The surface this binder covers is a patch of helices and neighbouring loops, with nonpolar side chains lying among polar and charged ones. It belongs to a mycothiol-dependent maleylpyruvate isomerase metal-binding domain-containing protein from Intrasporangiaceae. All structures and effects described here come from computation, not from experiment.

Target sequence: MNAQPDAGTLLERALDQTAGLISEVSPEHYDSPSTCEDWKVADLVRHVVASPQNFVSMFAGKDVDWANPPELGDDPAGDFRAGAETLLEQVRADQSGGSSDAAIPEFAVHGWDIATSIGSDTALDDDVAEHALSFMSANLTPDNRKGAFGPEVEATSDASVHDRLAAFAGRTVPATT

Starting sequence of the 63-residue minibinder: MTYDEFKEEFTKGMKKVKEFKRKVENGTATEEDAKEMRRVLRAFPALAKFLNEEDLEVLEKYQ

This is the structural model for those sequences.
């Protein structure tokens, strides 16, 4: 049994996983529907590429326009990695670990979104997903937590942590097919 | 609550944390500011990690 990684390490792993998934996206994917309602894969990638800087701004207490990310440049994965480096510098300065805790869900959820939307074989990081689910669950009212995991799944079986995270995020999980 | 709704509300909560911290630093935090911050922390307990000891003293003062 390995010791649990700290939040900063998990964020770094989540960012690396997400960059790799962005690298798997090709122009043929862009016009396909994503797991995010109303978004094509191109819209999802635009959002995710902008997310590291949006978190930097959020942690600074600035207004964030989550809905209108910039257009993609020529190297989306490279742009993501550059933003990720900035975010990592900011969170490493946060001795509390709270910035890392709060940022991990974005990349865990959207990593699942990209992987599922393009049919990627990449194995998603269980520790990242578990941390993200724990963070999100702790920040809901007690009454809302059961609804976030879907009542029907609750009756008979253990969903994977990735399926539970995606369902919590409001996605329809394709594992039923 | 979906993740997108959660993210929007958490962003608003972070802004309120930063506003509260600024008022504490400037010596202008009021009892109503403390009540609002306690409401925010009940909704998003993780935001407490962004409060330092001085911030927490102000919350205790207006308990």
């Amino acid at each position: 049994m390995n010791a649990q990684p700290d939040a900063g390490t998990l964020l770094e792993r989540a960012l690396d996983q997400t960059a790799g998934l962005i690298s798997e996206v090709s122009p043929e994917h862009y016009d396909s529907p994503s797991t995010c309602e109303d978004w094509k894969v191109a819209d999802l990638v635009r959002h995710v590429v902008a997310s590291p800087q949006n978190f930097v701004s959020m942690f600074a207490g600035k207004d964030v326009d989550w809905a209108n990310p910039p257009e993609l440049g020529d190297d989306p994965a490279g742009d993501f990695r550059a933003g990720a480096e900035t975010l990592l510098e900011q969170v490493r300065a946060d001795q509390s670990g709270g910035s890392s805790d709060a940022a991990i869900p974005e990349f865990a959820v959207h990593g699942w979104d990209i992987a599922t939307s393009i049919g990627s074989d990449t194995a998603l990081d269980d520790d990242v997903a578990e941390h993200a689910l724990s963070f999100m669950s702790a920040n809901l009212t007690p009454d809302n937590r059961k609804g976030a995991f879907g009542p029907e799944v609750e009756a008979t079986s253990d969903a994977s942590v990735h399926d539970r995270l995606a369902a919590f995020a409001g996605r329809t999980v394709p594992a039923t097919t | 609550m979906t993740y997108d709704e959660f993210k929007e509300e958490f962003t608003k909560g972070m802004k309120k944390v930063k506003e509260f911290k600024r008022k504490v630093e400037n010596g202008t935090a009021t009892e109503e500011d403390a009540k609002e911050m306690r409401r925010v922390l009940r909704a998003f307990p993780a935001l407490a990690k962004f409060l330092n000891e001085e911030d927490l003293e102000v919350l205790e003062k207006y308990q």

The binder's first helix runs across the target's Met58, Phe59, Glu106 and Phe135, while its third helix lies against Gly98, Asp101 and Asn139. Each variant is built on, and compared with, the working design, meaning the best one so far.

## Position 43

Does A43F reduce the binder's predicted affinity for the target?

No, affinity seems steady. At the end of the binder's second helix, Ala43 only grazes the target's Asn139. Phenylalanine reaches the target's Asp143 and Asn144, with a backbone hydrogen bond to the latter. This polar loop may offer an aromatic ring little reward, and alanine stays.

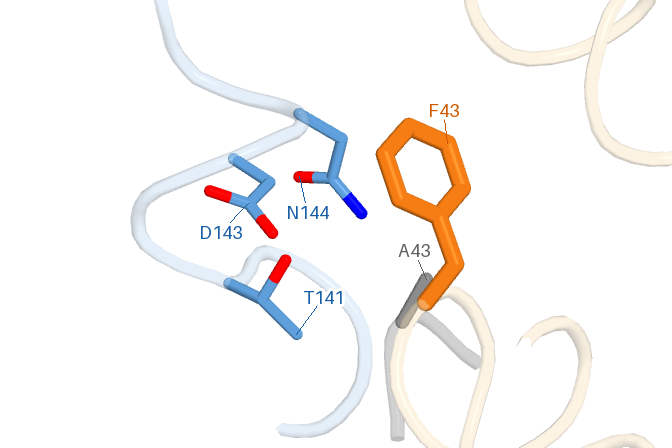
A43F beside the target's Thr141, Asp143 and Asn144, with the old side chain gray, the new one orange and target residues blue. The close-ups each come from a single predicted structure, whose polar contacts are dashed; only those that persist from model to model count as bonds in the text.

## Position 50

After F50M, is the binder expected to bind more or less avidly?

Less avidly, it seems. Phe50, in the binder's third helix, rests against the target's Phe59, Gly98 and Ser99, whereas methionine reaches only Gly98. A broad ring probably covers this spot better than a flexible chain, so phenylalanine is retained.

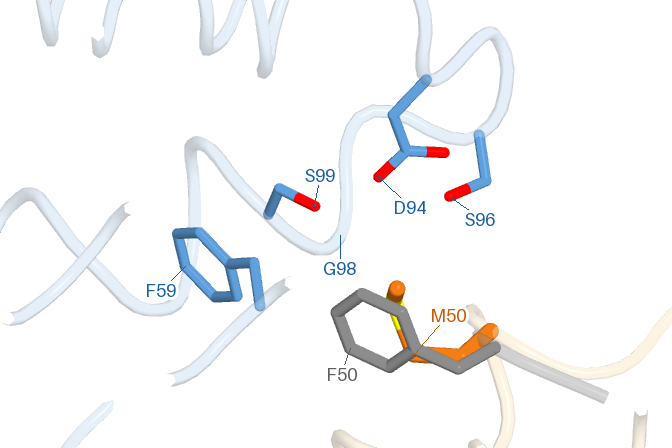
F50M with the target's Phe59, Gly98 and Ser99.

## Position 60

Does the E60K variant gain or lose affinity compared with the working design?

It gains predicted affinity, and E60K is carried forward. Neither residue at this fourth-helix position holds a lasting contact with the target. Elsewhere, the binder's Met1 shifts from the target's Leu140 to Phe149, while binder residues Lys7 and Glu8 pick up the target's Phe55 and Trp66, respectively. The charge reversal presumably acts indirectly.

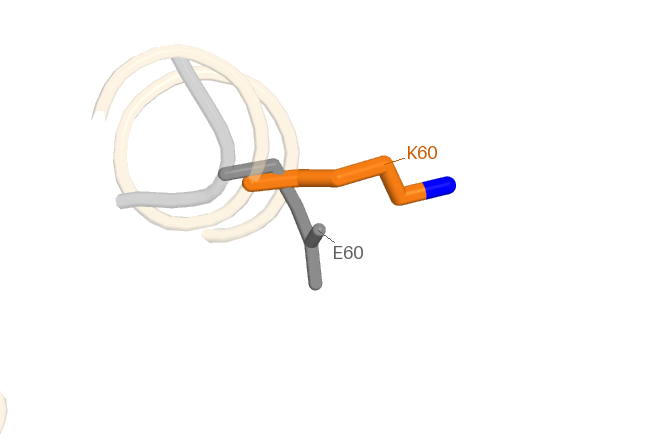
E60K, with no target residue near enough to draw.

## Position 1

If M1Y were the only difference from the working design, would predicted binding remain the same?

No, it would decrease. The binder's N-terminal Met1 touches the target's Ala148 and Phe149 and forms a backbone-to-backbone hydrogen bond with Ala148. Tyrosine keeps Phe149 and bonds to the target's Asn144 backbone, but gives up Ala148. The stiffer ring may fit this loop less well, and methionine stays.

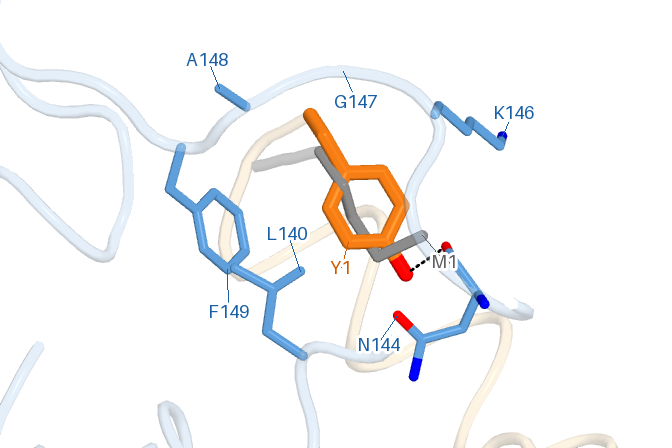
M1Y near the target's Asn144, Ala148 and Phe149.

## Position 4

Does D4E lower the modelled affinity?

No, it appears unchanged. Asp4, early in the binder's first helix, just brushes the target's His110. Glutamate, one carbon longer, forms a salt bridge with the target's Arg171, but the binder's Phe44 loses contact with the target's Asn144. The changes may offset each other, and the mutation is not adopted here.

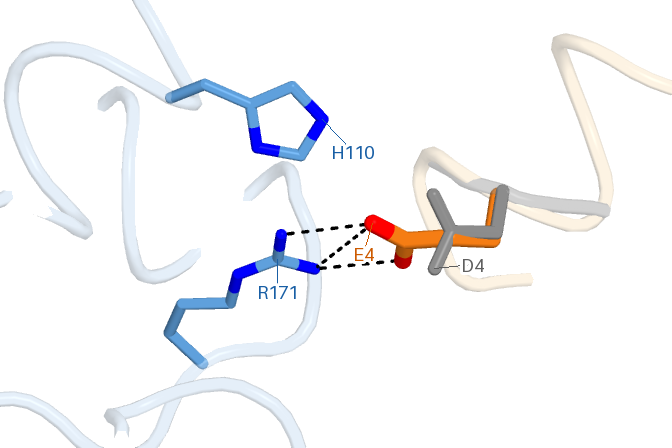
D4E with the target's His110 and Arg171.

## Position 3

With Y3H, does the binder hold the target more or less avidly?

Less avidly, by prediction. Tyr3 in the binder's first helix nestles among the target's Pro105, Glu106, Met136 and Ala169. It hydrogen-bonds to both the side chain and backbone of Glu106, and its own backbone pairs with Ala169. Histidine trades all this for contact with the target's His110. Tyrosine is kept, its ring and hydroxyl apparently suiting a site that is partly nonpolar and partly polar.

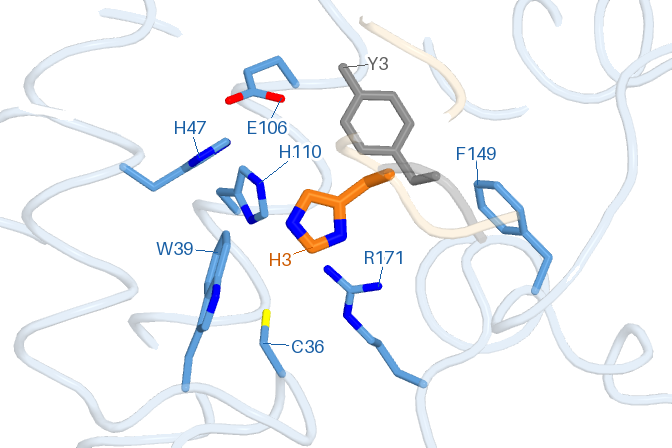
Y3H near the target's Glu106 and His110.

## Positions 7 and 15

Does the K7M/K15N variant gain or lose predicted affinity?

It loses affinity, and both first-helix lysines stay. The binder's Lys7 lies against the target's Phe55 and Trp66, hydrogen-bonds to His47 and forms a salt bridge with Glu106. Methionine keeps only the two aromatic neighbours. The binder's Lys15 pairs with the target's Asp63, which uncharged asparagine merely skims. Two salt bridges vanish together, so neither mutation can be blamed alone.

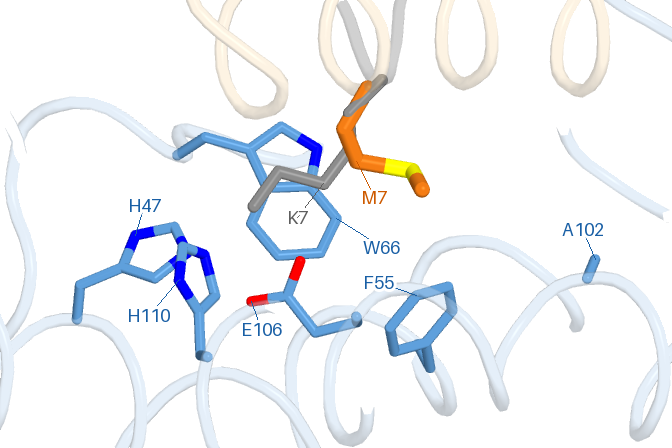
K7M, from the double variant, with the target's His47, Phe55, Trp66 and Glu106.

## Position 45

Would predicted binding stay the same with P45A alone?

No, it would fall. Pro45 opens the binder's third helix and sits against the target's Asn139 and Thr141, while alanine has only a glancing contact with Asn139. Several contacts at the binder's N-terminal end also disappear. Proline, which is retained, may supply both a contact surface and rigidity that helps seat the binder.

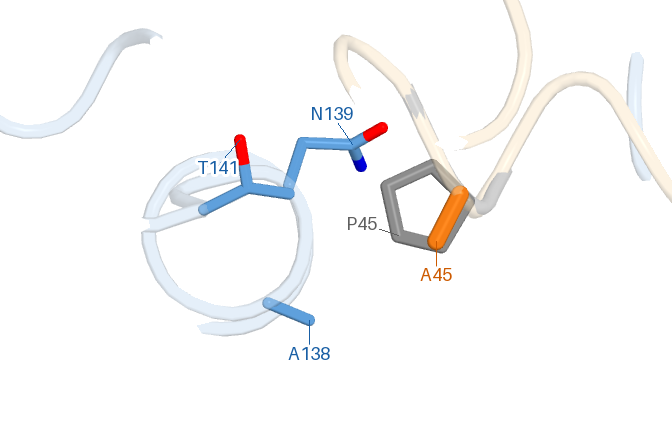
P45A beside the target's Asn139 and Thr141.

## Position 14

Does M14L reduce the computed affinity?

Yes, it seems to drop sharply, so methionine stays. Both residues, midway along the binder's first helix, touch the target's Met58 and Phe59. The binder's Glu8 and Lys18 lose the target's Trp66 and Ala60, respectively, but the contacts hardly explain so large a fall. Branched leucine may be unable to settle where slender methionine does.

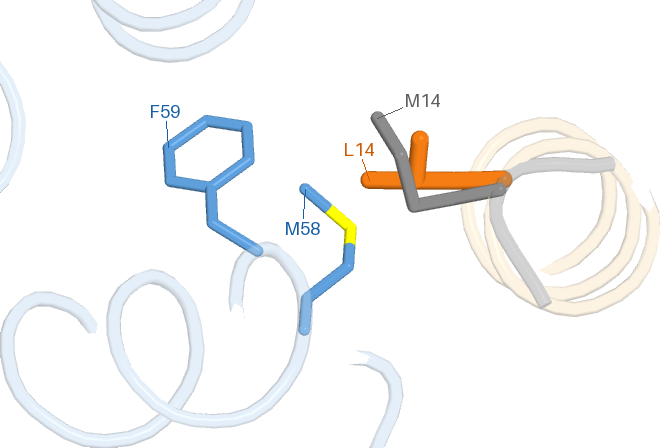
M14L against the target's Met58 and Phe59.

## Positions 8 and 44

After E8A/F44Q, is modelled binding more or less avid?

Less avid, it seems, and neither mutation is kept. Glu8 in the binder's first helix leans on the target's Trp66, and Phe44, in the loop before the third helix, leans on the target's Asn144. Neither replacement maintains a target contact. Lost surface is a plausible cause, though the share of each mutation is unknown.

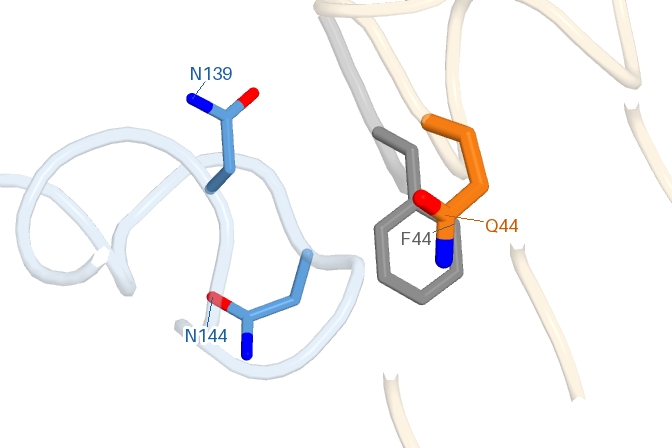
F44Q, from the double variant, near the target's Asn139 and Asn144.

## Position 6

Is the F6I variant predicted to gain or lose affinity?

It loses affinity. Phe6 in the binder's first helix meets the target's Phe135 and Asn139, whereas isoleucine touches Leu140 instead. The salt bridge from the binder's Arg42 to the target's Asp143 also breaks. Nonpolar character alone seems insufficient without the flat ring, and phenylalanine stays.

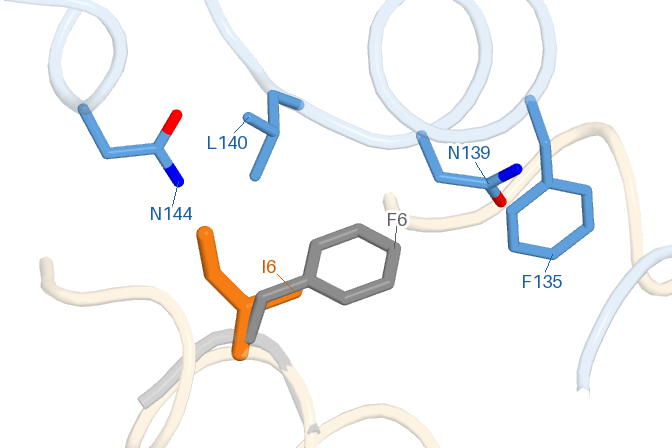
F6I with the target's Phe135, Asn139 and Leu140.

## Positions 4 and 23

If D4E/K23A were the only change, would computed binding remain the same?

No, it would increase, and both mutations join the working design. The binder's Glu4 again bridges to the target's Arg171, although it also comes near the like-charged Asp113. Position 23, late in the binder's first helix, has no persistent target contact as lysine or alanine. Since D4E alone is neutral, the gain points to K23A or to the combination. Alanine might stabilize the helix, but the contacts do not settle this.

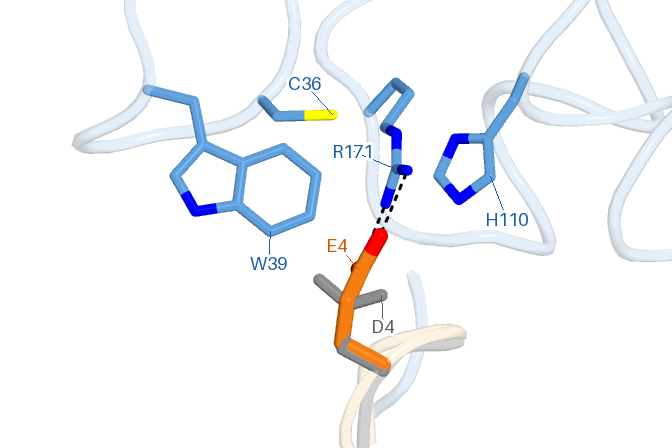
D4E, from the double variant, with the target's His110 and Arg171.

## Position 44

Does F44L weaken predicted binding?

Yes, and by a large margin. Leucine loses the contact that the binder's Phe44 makes with the target's Asn144. Binder residues Tyr3, Lys7 and Arg42 also lose links to the target's Ala169, Phe55 and Asp143, respectively, despite a couple of new contacts elsewhere. Such scattered effects suggest that the ring helps position the binder, which would also fit the variant containing F44Q. Phenylalanine is retained.

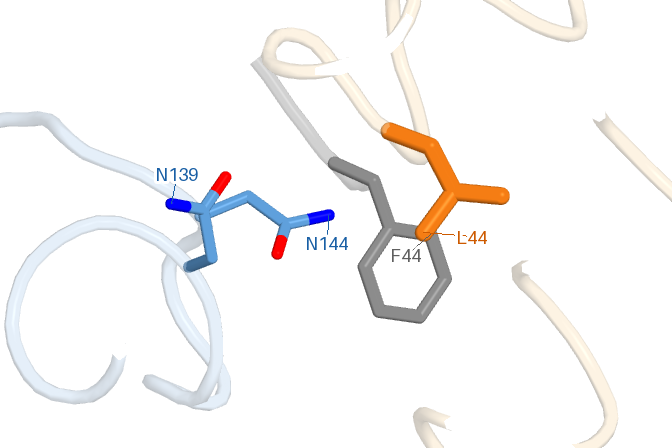
F44L near the target's Asn139 and Asn144.

## Position 6, another side chain

After F6R, is the binder expected to bind more or less avidly?

Far less avidly, it seems. The binder's Phe6 lies against the target's Phe135 and Asn139, but with arginine no reliable bound arrangement emerges, so new contacts cannot be described. A charge is probably hard to bury beside Phe135. Phenylalanine stays, having outperformed both an aliphatic and a charged replacement.

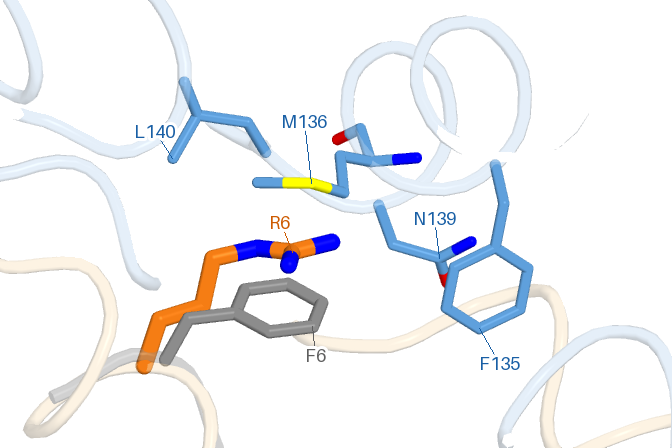
F6R laid onto the earlier design's pose, with the target's Phe135, Met136, Asn139 and Leu140.

## Position 46

Does the A46N variant gain or lose modelled affinity?

It loses affinity. Ala46 in the binder's third helix touches the target's Phe135, and its backbone hydrogen-bonds to Asn139. Asparagine touches both residues but lacks that bond. The larger, polar side chain may prevent a close backbone approach, and alanine is kept.

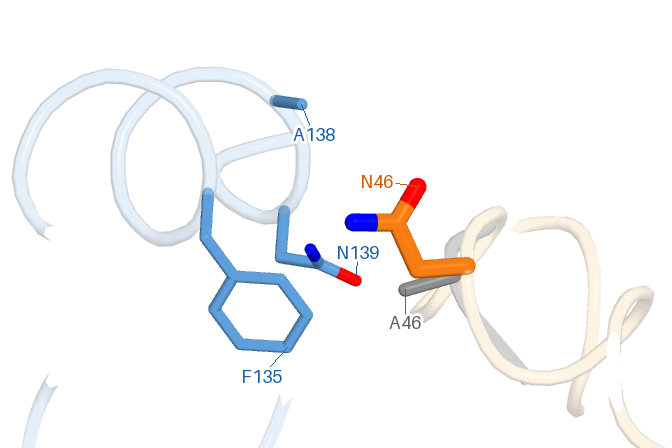
A46N beside the target's Phe135 and Asn139.

## Position 18

Would predicted binding remain the same with only K18Q changed?

No, it would rise, and K18Q is carried forward. In the binder's first helix, lysine and glutamine both hydrogen-bond to the target's Phe59 backbone and touch Ala60 and Gly61. The one addition is elsewhere, between the binder's Lys49 and the target's Ser96. The contacts explain little, but a neutral amide may suit a site where lysine has no salt-bridge partner.

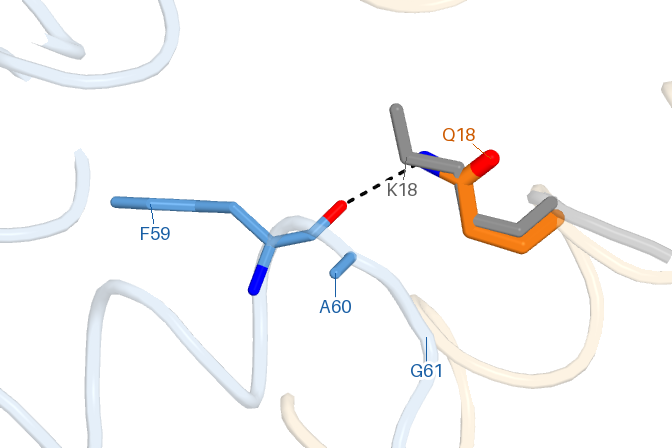
K18Q with the target's Phe59, Ala60 and Gly61.

## Position 7

Does K7W reduce the expected affinity?

Yes, affinity seems to decrease. Tryptophan keeps the target's Phe55 and Trp66 and adds Met58 and Pro105, but forfeits the lysine's polar links to His47 and Glu106. The binder's nearby Tyr3 also loses its snug fit against the target's Pro105 and Glu106 and its backbone bond to Ala169. The bulky ring may crowd that tyrosine, and lysine stays.

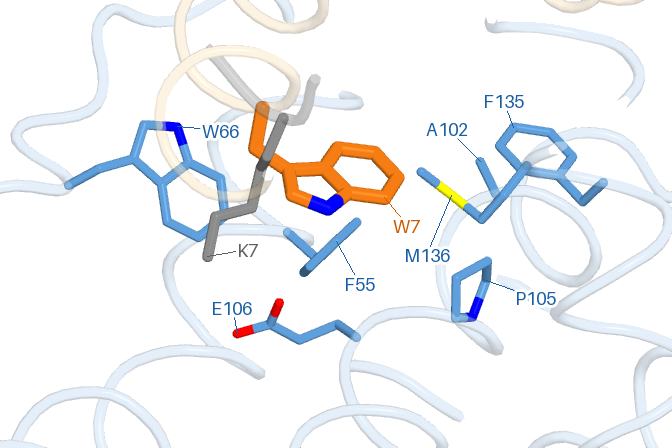
K7W among the target's Phe55, Trp66, Pro105 and Glu106.

## Position 7, another side chain

After K7L, is predicted binding more or less avid?

Apparently neither; it looks unchanged, and lysine remains. Of the binder lysine's partners on the target, leucine keeps Trp66 and drops His47, Phe55 and Glu106. The salt bridge therefore seems dispensable. This suggests that bulk is the trouble with K7W, and that lost charge at position 7 need not explain the K7M/K15N result.

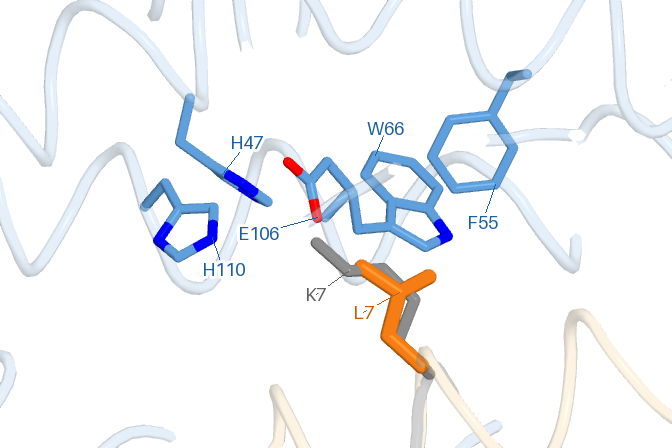
K7L with the target's His47, Phe55, Trp66 and Glu106.

## What the target wants

The best design carries D4E/K18Q/K23A/E60K. It is predicted to bind far better than the starting design, and its interface is modelled with confidence.

Final sequence: MTYEEFKEEFTKGMKKVQEFKRAVENGTATEEDAKEMRRVLRAFPALAKFLNEEDLEVLKKYQ

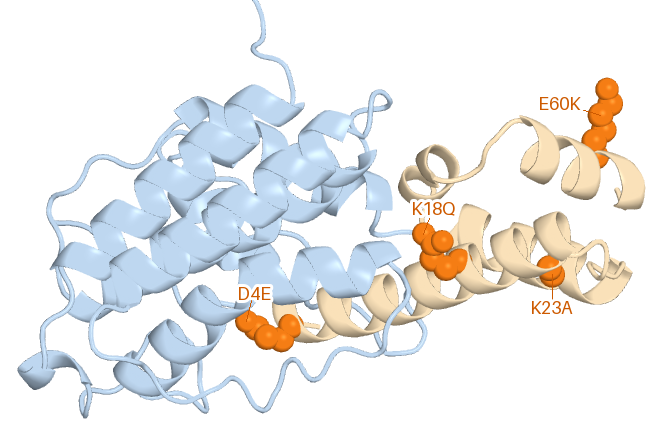
The final complex, with the target pale blue, the binder pale orange and side chains that differ from the start as orange spheres.

The predictions favor aromatic side chains at four binder positions: Tyr3 by the target's Pro105 and Glu106, Phe6 by Phe135, Phe44 by Asn144, and Phe50 by Phe59 and Gly98. They also favor unbranched Met14 against the target's Met58 and Phe59, flexible Met1 at the N-terminus, and compact Pro45 and Ala46 beside the target's Asn139. The binder's Phe10 and Lys49 also sit in the interface but are untested.

Among polar positions, the predictions prefer glutamine to lysine at binder position 18, next to the target's Phe59 backbone. Salt bridges are less dependable guides, since adding one at position 4 or removing one at position 7 can leave predicted affinity steady. Positions away from the interface deserve attention too, as with Lys60 and, alongside Glu4, Ala23.

The changes the predictions disfavor most are arginine at binder position 6 and leucine at 14 or 44. They also argue against tryptophan at 7, asparagine at 46, and smaller replacements for the rings at 3, 6 and 50.